The target is a hydrogenase maturation protease from an unclassified member of Candidatus Margulisiibacteriota, and the binder is a 118-residue nanobody.

Target sequence: MKNNILIIGLGNDIICDDRIGLDLAATIADELSIPLAASQAVNLGLLSDLDGFDTIIIIDSIMTGSNSIGALTKLSLSDLTTVTGNYSTHQISFLDLINAGKAMGFSMPTSIIIYAIEILDNKTITEKMTTELQDKYPYILKEIKDDINHSFGSN

Starting nanobody sequence: QVQLVESGGGLVQAGGSLRLSCAASGSTFENDLYGWYRQAPGKERELVAAIDDIDGYTYYADSVKGRFTISRDNAKNTVYLQMNSLKPEDTAVYYCAALVMETVEVYWGQGTQVTVSS

Computed backbone of the complex, before any changes:
């Protein structure tokens, strides 16, 4: 029996490399026939989209400065340390989101996998990735798809 | 600490309308989620509607979609549930809840009875 899987792209398609999570998630969802959600923020709308799925796969960007551009890191929920910046006085992690969903009575996933991609520019207002990241995009896409198929294709 | 007081419940005939109010005090509305729940006799409490206090996104259970509307008035620190086209199946105690997302703390009101009769 196949897991009930949702793929989530996080990012902003007008902030340079910050779009990569949205683009990858959309392509992977289409090619692997996995339901898709996209969000710029961790909010009630995203929480509502999670309802009823067993597994969520999150595709997001990171900017550590420690990895080569395009480097892929696979994380579990317990490894997540990302702080999403916005102009709110409040920030929430995905763990807090899951707990909030449970407290509100939603059916929350029990398995969360995060694919984080090292990016170069998350500040320039443009609809295009940096050339360096764009050149690596097909390889990043293949790496994530292969890992998803390996992780869930044998079920 | 958040304190919640519900009002607006009562007896109404099927097809009628009621508006529930939930006055919040103690903490700010920033980054809170508000929800209306209901519990009929012998049944589990269920989420009916919710509203995000940042961008105003709303959620509705399928059983009430199109008939109920959740809204908020920041000036009055109050959340509303407008209930239209009421059915006997809507009879329940209605609870307001506030969730502080950062800490995942949930605060409950005392409840207000809604009874829908023929």
């Amino acid at each position: 029996m196949k897991n009930n899987i949702l793929i989530i792209g996080l990012g902003n398609d007008i902030i340079c490399d910050d779009r990569i999570g949205l683009d990858l998630a959309a392509t992977i969802a289409d090619e692997l026939s996995i339901p898709l959600a996209a969000s710029q923020a961790v909010n009630l709308g995203l929480l509502s989209d999670l309802d009823g799925f067993d597994t969520i796969i999150i595709i997001d960007s990171i900017m550590t400065g420690s990895n080569s551009i395009g480097a892929l890191t696979k994380l579990s929920l317990s490894d997540l340390t990302t702080v999403t910046g916005n102009y709110s006085t409040h920030q929430i992690s995905f763990l807090d989101l899951i707990n909030a969903g449970k407290a509100m009575g939603f059916s929350m996933p029990t398995s969360i996998i995060i694919y984080a991609i090292e990016i170069l520019d998350n500040k320039t207002i443009t609809e295009k990735m940096t050339t360096e990241l764009q050149d690596k995009y097909p390889y990043i896409l293949k790496e994530i798809k292969d890992d998803i198929n390996h992780s869930f294709g044998s079920n | 600490q958040v304190q919640l007081v519900e009002s607006g419940g009562g007896l109404v005939q099927a097809g009628g309308s009621l508006r529930l109010s939930c006055a919040a005090s103690g903490s700010t509305f920033e980054n809170d989620l508000y929800g209306w729940y209901r519990q009929a006799p012998g049944k589990e409490r269920e989420l009916v509607a919710a509203i995000d206090d940042i961008d105003g996104y709303t959620y509705y259970a399928d059983s009430v979609k199109g008939r109920f509307t959740i809204s908020r008035d920041n000036a009055k620190n109050t959340v509303y549930l407008q209930m239209n086209s009421l059915k006997p199946e809507d009879t329940a105690v209605y609870y307001c809840a506030a969730l502080v997302m950062e800490t995942v703390e949930v605060y409950w009101g005392q409840g207000t009875q809604v009874t829908v009769s023929s």

The site on the target comprises Leu44, Gly45, Ser48, Asp96, Asn99, Ala100, Ala103 and Met104 in helices, and Asn43, Gln91, Ile92 and Phe106 in loops. Residues are numbered sequentially along each chain, not by an antibody scheme. All structures and effects on binding described here are inferred by computation, and none is measured. The starting nanobody, which has no reliably modelled position on the target, serves as the first lead.

The first design carries Leu99→Trp in CDR3 and is predicted to diminish binding. Neither version of the nanobody can be placed with confidence, so no contact accounts for the cost of the larger aromatic side chain. Leu99 stays.

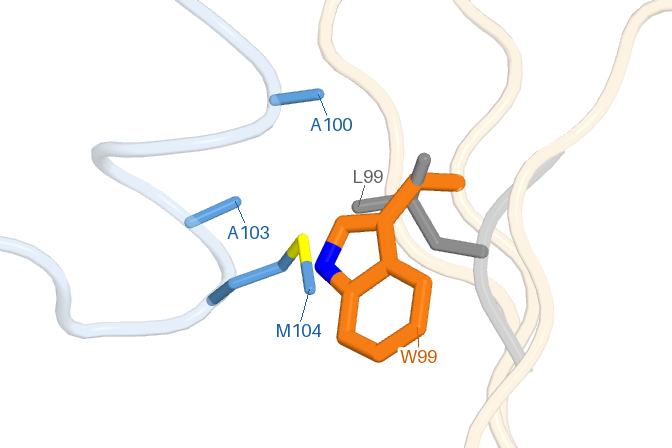
Leu99→Trp is shown with the old side chain in gray, the new one in orange, and target Ala100, Ala103 and Met104 in blue. Here and below, any dashes link polar atoms that lie close in one sampled model; some don't hold up in repeat predictions, and the text doesn't count them.

Ala50→Tyr and Tyr57→Thr, made together in CDR2, are predicted to be damaging. The pair adds an aromatic ring at one position and removes one at another, but the binding mode remains uncertain and neither mutation can be blamed alone. Both are dropped.

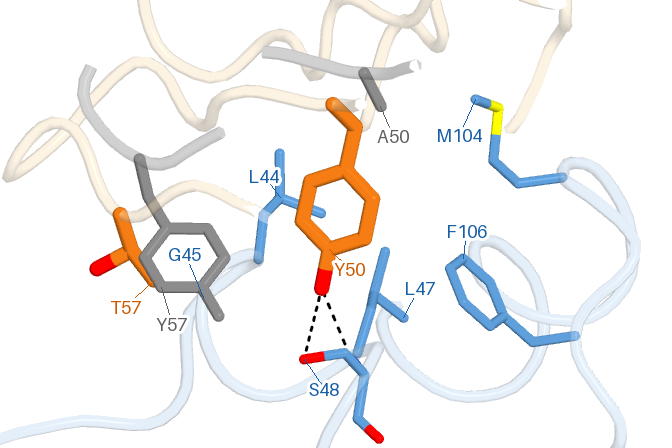
Ala50→Tyr and Tyr57→Thr appear with target Leu44, Ser48, Met104 and Phe106.

In CDR1, Leu33→Asn is expected to reduce affinity. Exchanging a hydrophobic side chain for a polar amide may remove useful nonpolar surface, although there is no dependable pose to support this reading. Leu33 is retained.

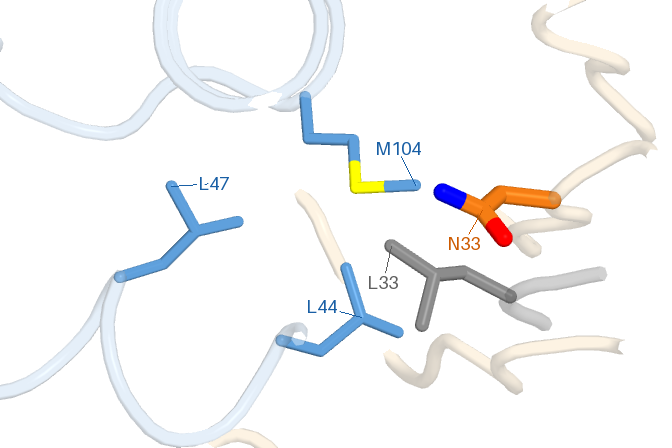
Leu33→Asn is drawn with target Leu44, Leu47 and Met104.

Val104→Leu in CDR3 is predicted to be tolerated, with little change either way. This design does adopt a defined pose, in which the leucine lies against target Asp96, Asn99 and Ala100. Those contacts bring no clear overall gain, and the starting nanobody remains the current lead.

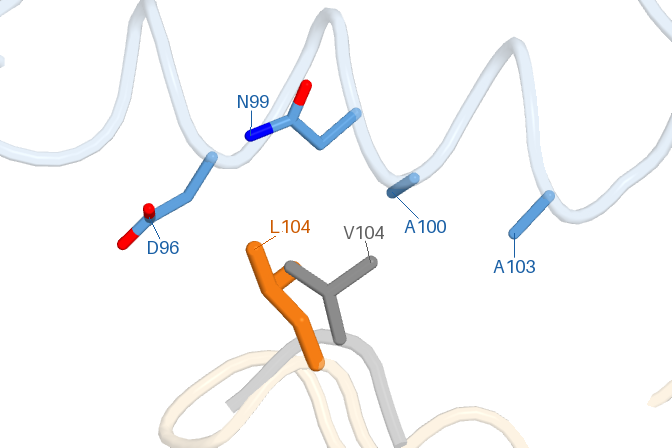
Val104→Leu is shown beside target Asp96, Asn99, Ala100 and Ala103.

The CDR2 mutation Asp55→Tyr is predicted to diminish binding. A small acidic group gives way to a bulky ring, but the nanobody's placement is uncertain before and after, leaving the cause unresolved. The mutation is discarded.

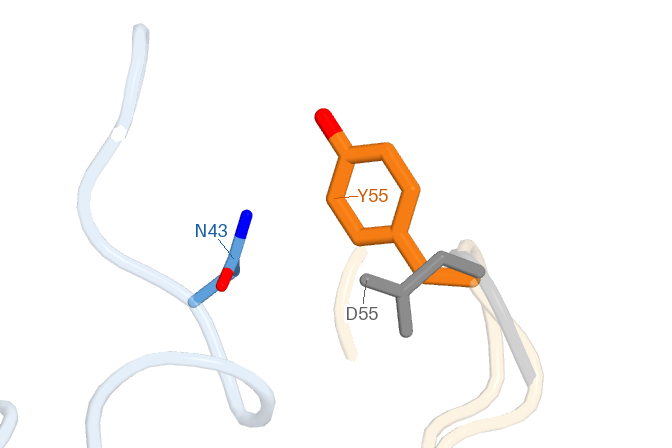
Asp55→Tyr appears near target Asn43, with the old binder superimposed on the new pose.

Tyr57→Ser, also in CDR2, is predicted to boost binding. Whereas the tyrosine version has no settled pose, the serine hydrogen-bonds to target Asn43 and rests against both Asn43 and Leu44. A short hydroxyl side chain plausibly lets the loop approach this stretch more closely than the ring allows. This design becomes the current lead.

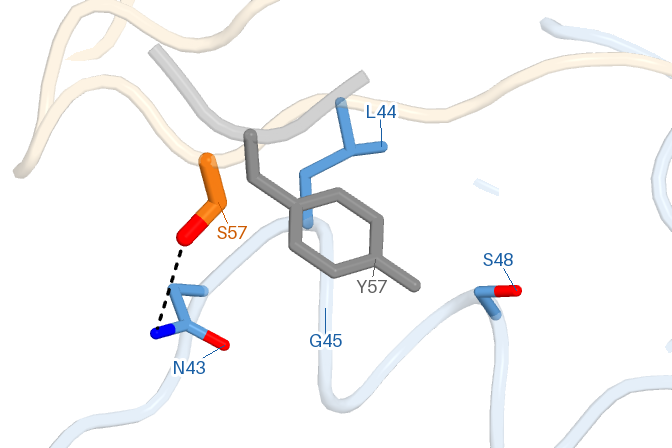
Tyr57→Ser is drawn with target Asn43, Leu44, Gly45 and Ser48.

On this background, Asp55→Leu is expected to reduce affinity. The aspartate touches target Asn43 and forms a hydrogen bond with it; with leucine, the complex is no longer modelled reliably. A purely hydrocarbon side chain probably makes a poor neighbour for the target's amide. Asp55 is kept.

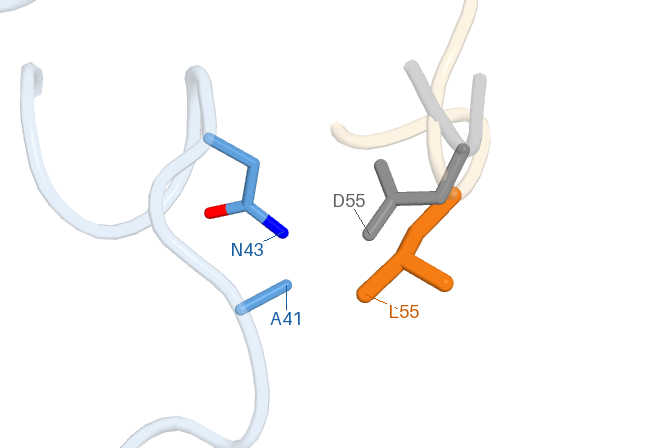
Asp55→Leu is shown with target Ala41 and Asn43.

Gly35→Met in CDR1 is predicted to be advantageous. Glycine makes no consistent contact, while the long, flexible methionine reaches target Met104 and likely buries more hydrophobic surface. The surrounding interface also adjusts. Binder Ser57 moves its hydrogen bond from target Asn43 to the backbone of target Leu44, and binder Asp52 loses its own bond to that backbone. Binder Met101 gains contact with target Ala100, while binder Leu33 parts from target Met104. Met35 is carried forward.

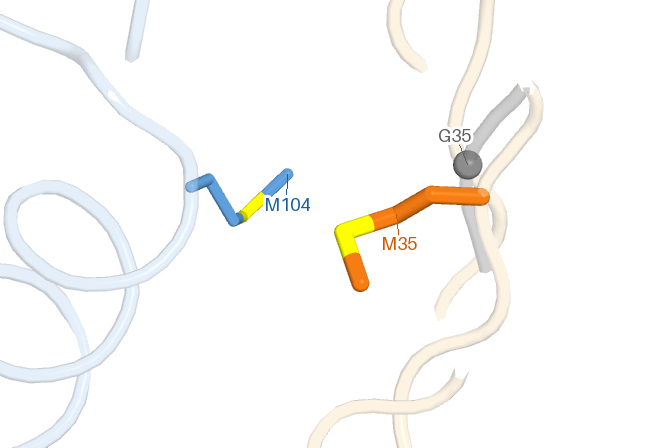
Gly35→Met appears next to target Met104.

Another CDR1 mutation, Asn31→His, is expected to enhance affinity. Neither side chain engages the target persistently, so the contacts do not explain the gain. His31 joins the current lead.

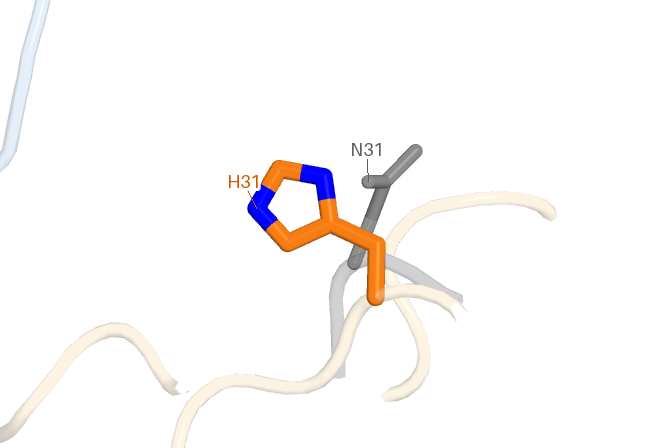
Asn31→His is shown with no target residue near enough to be drawn.

Tyr59→Gln in CDR2 is predicted to be damaging. The tyrosine lies against target Phe106. Glutamine still touches that residue, adds contact with target Ser48, and hydrogen-bonds to both Ser48 and the backbone of target Leu44. Contact between two aromatic rings may be worth more here than the new bonds, whose polar groups must first shed water. Tyr59 stays.

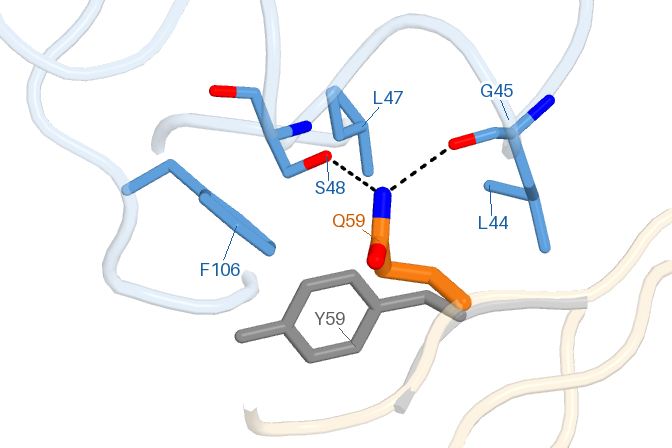
Tyr59→Gln is drawn with target residues including Leu44, Ser48 and Phe106.

Asp55→Ser leaves predicted binding essentially unchanged. In the current lead the aspartate only grazes target Asn43, and serine makes no lasting contact, so little is lost. Taken with the tyrosine and leucine designs, this suggests that small size and polarity matter more here than charge. The mutation is not adopted.

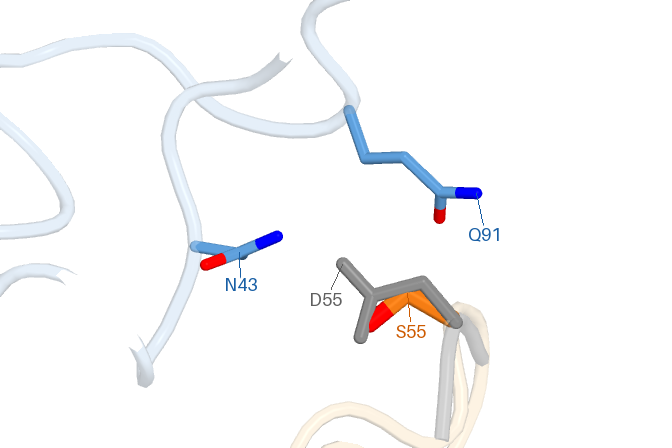
Asp55→Ser appears with target Asn43 and Gln91.

In CDR3, Met101→Asn is expected to reduce affinity sharply. Methionine lies across target Asp96 and Ala100, whereas the asparagine design has no well-defined binding mode. The shorter, polar side chain probably cannot cover the same helical surface. Met101 is retained.

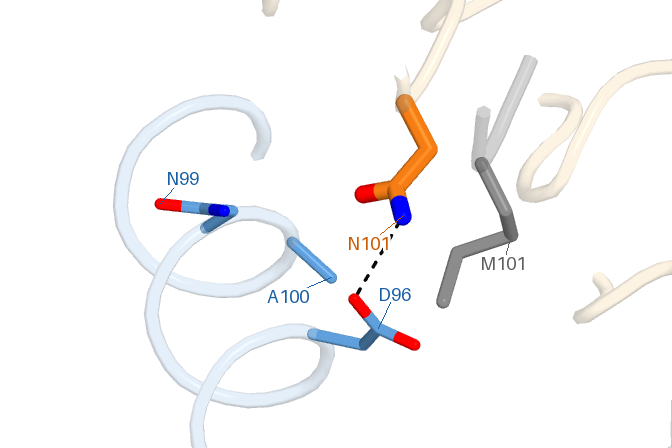
Met101→Asn is shown beside target Asp96, Asn99 and Ala100.

Leu33→Ile in CDR1 and Asp52→Met in CDR2 are together predicted to boost binding. Both original residues contact only target Leu44. Isoleucine keeps that contact and adds target Met104, while methionine spans target Asn43, Leu44 and Ile92. Binder Asp55 also regains its hydrogen bond to target Asn43. Removing a charge beside a leucine and extending the nonpolar coverage are both plausible benefits, but the contributions of the two mutations cannot be separated. Both enter the current lead.

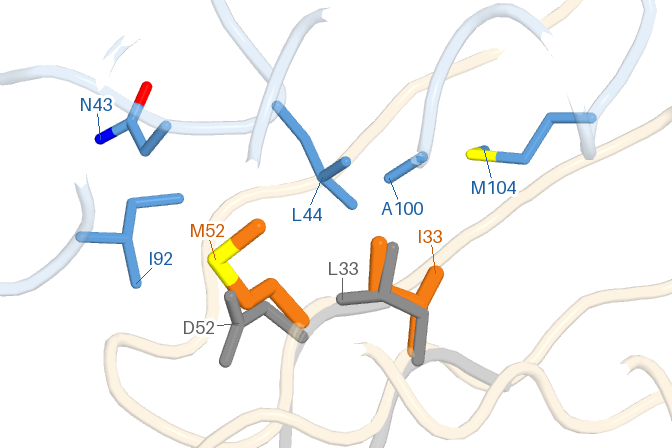
Leu33→Ile and Asp52→Met are drawn with target Asn43, Leu44, Ile92, Ala100 and Met104.

Combining Ser57→Arg in CDR2 with Val106→Leu in CDR3 is predicted to be severely damaging. Arginine touches target Gly45 but gives up serine's contact with target Asn43 and its hydrogen bond to the Leu44 backbone. Binder position 106 only brushes target Ala103 in either form. Elsewhere, binder Leu99 gains contact with target Ala103 and Met104, but binder Leu47, Asp55 and Met101 lose their respective interactions with target Met104, Asn43 and Asp96. The long, charged arginine seems the likelier cause, though it is not tested alone. Neither mutation is kept.

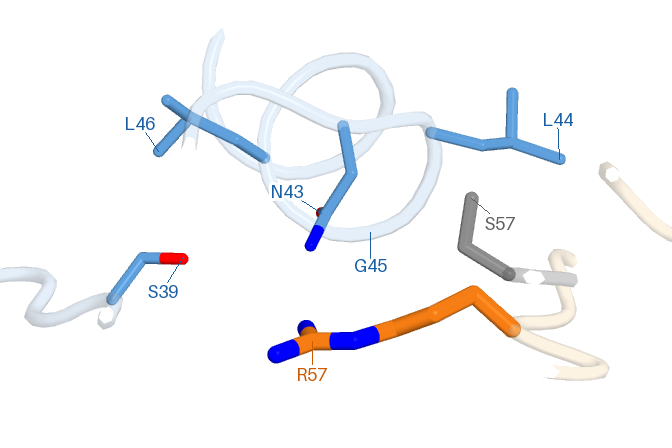
Ser57→Arg appears with target residues including Asn43, Leu44 and Gly45.

Ala50→Phe in CDR2, paired with Leu99→Tyr in CDR3, is predicted to diminish binding greatly. Alanine makes only marginal contact with target Leu44 and Met104, whereas phenylalanine meets both, along with target Leu47 and Phe106. Tyrosine keeps leucine's contact with target Ala100, hydrogen-bonds to its backbone and reaches target Ala103. However, binder Leu47 separates from target Met104, and target Asn43 loses both its hydrogen bond to binder Asp55 and its contact with binder Ser57. One or both rings may wedge the surfaces out of their earlier fit. The pair is rejected.

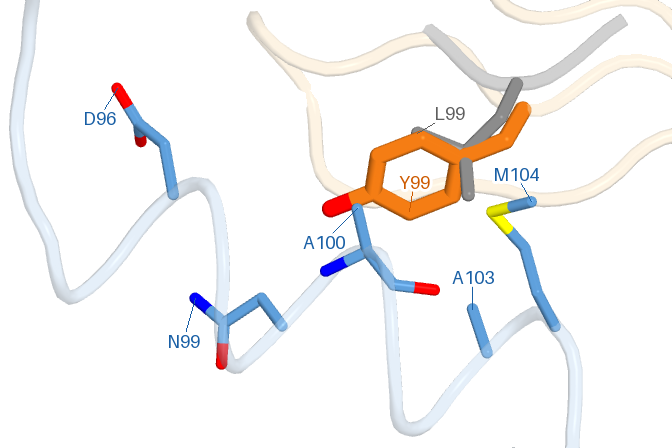
Leu99→Tyr is shown with target Asp96, Asn99, Ala100, Ala103 and Met104.

The best design overall carries Asn31→His, Leu33→Ile, Gly35→Met, Asp52→Met and Tyr57→Ser. It is predicted to bind far better than the starting nanobody, and its interface is modelled with confidence.

Final nanobody sequence: QVQLVESGGGLVQAGGSLRLSCAASGSTFEHDIYMWYRQAPGKERELVAAIMDIDGSTYYADSVKGRFTISRDNAKNTVYLQMNSLKPEDTAVYYCAALVMETVEVYWGQGTQVTVSS

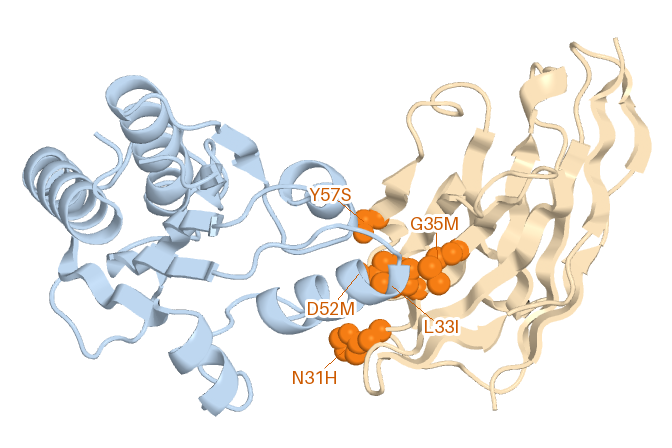
The final complex is shown with the target in pale blue, the binder in pale orange, and the side chains that differ from the start as orange spheres.

For this target, the predictions favor a hydrophobic centre built from aliphatic and methionine side chains. Binder Ile33 bridges target Leu44 and Met104, binder Met35 meets Met104, and binder Met52 covers target Asn43, Leu44 and Ile92. The nanobody framework contributes too: its Leu47 lies against target Met104 and Phe106, and its Tyr37 hydrogen-bonds to the Met104 backbone. Beside target Phe106, aromatic tyrosine is preferred to glutamine at binder position 59.

Near target Asn43, the predictions favor small polar residues, with binder Ser57 bonding to the target Leu44 backbone and either aspartate or serine at binder position 55. Binder Ile54 rests against target Gln91. In CDR3, Leu99, Met101 and Val104 meet target Ala100, Asp96 and Asn99, respectively, and a long nonpolar side chain appears especially valuable at position 101. Binder His31 is favored without an evident contact.

The predictions argue against asparagine at binder positions 33 and 101, large hydrophobic residues at 55, bulky side chains at 57 and tryptophan at 99. Aromatic rings at binder position 50 also look unfavorable, although they occur only alongside other mutations. Extra contacts or hydrogen bonds are not enough in themselves to improve predicted binding, particularly when they displace interactions already in place.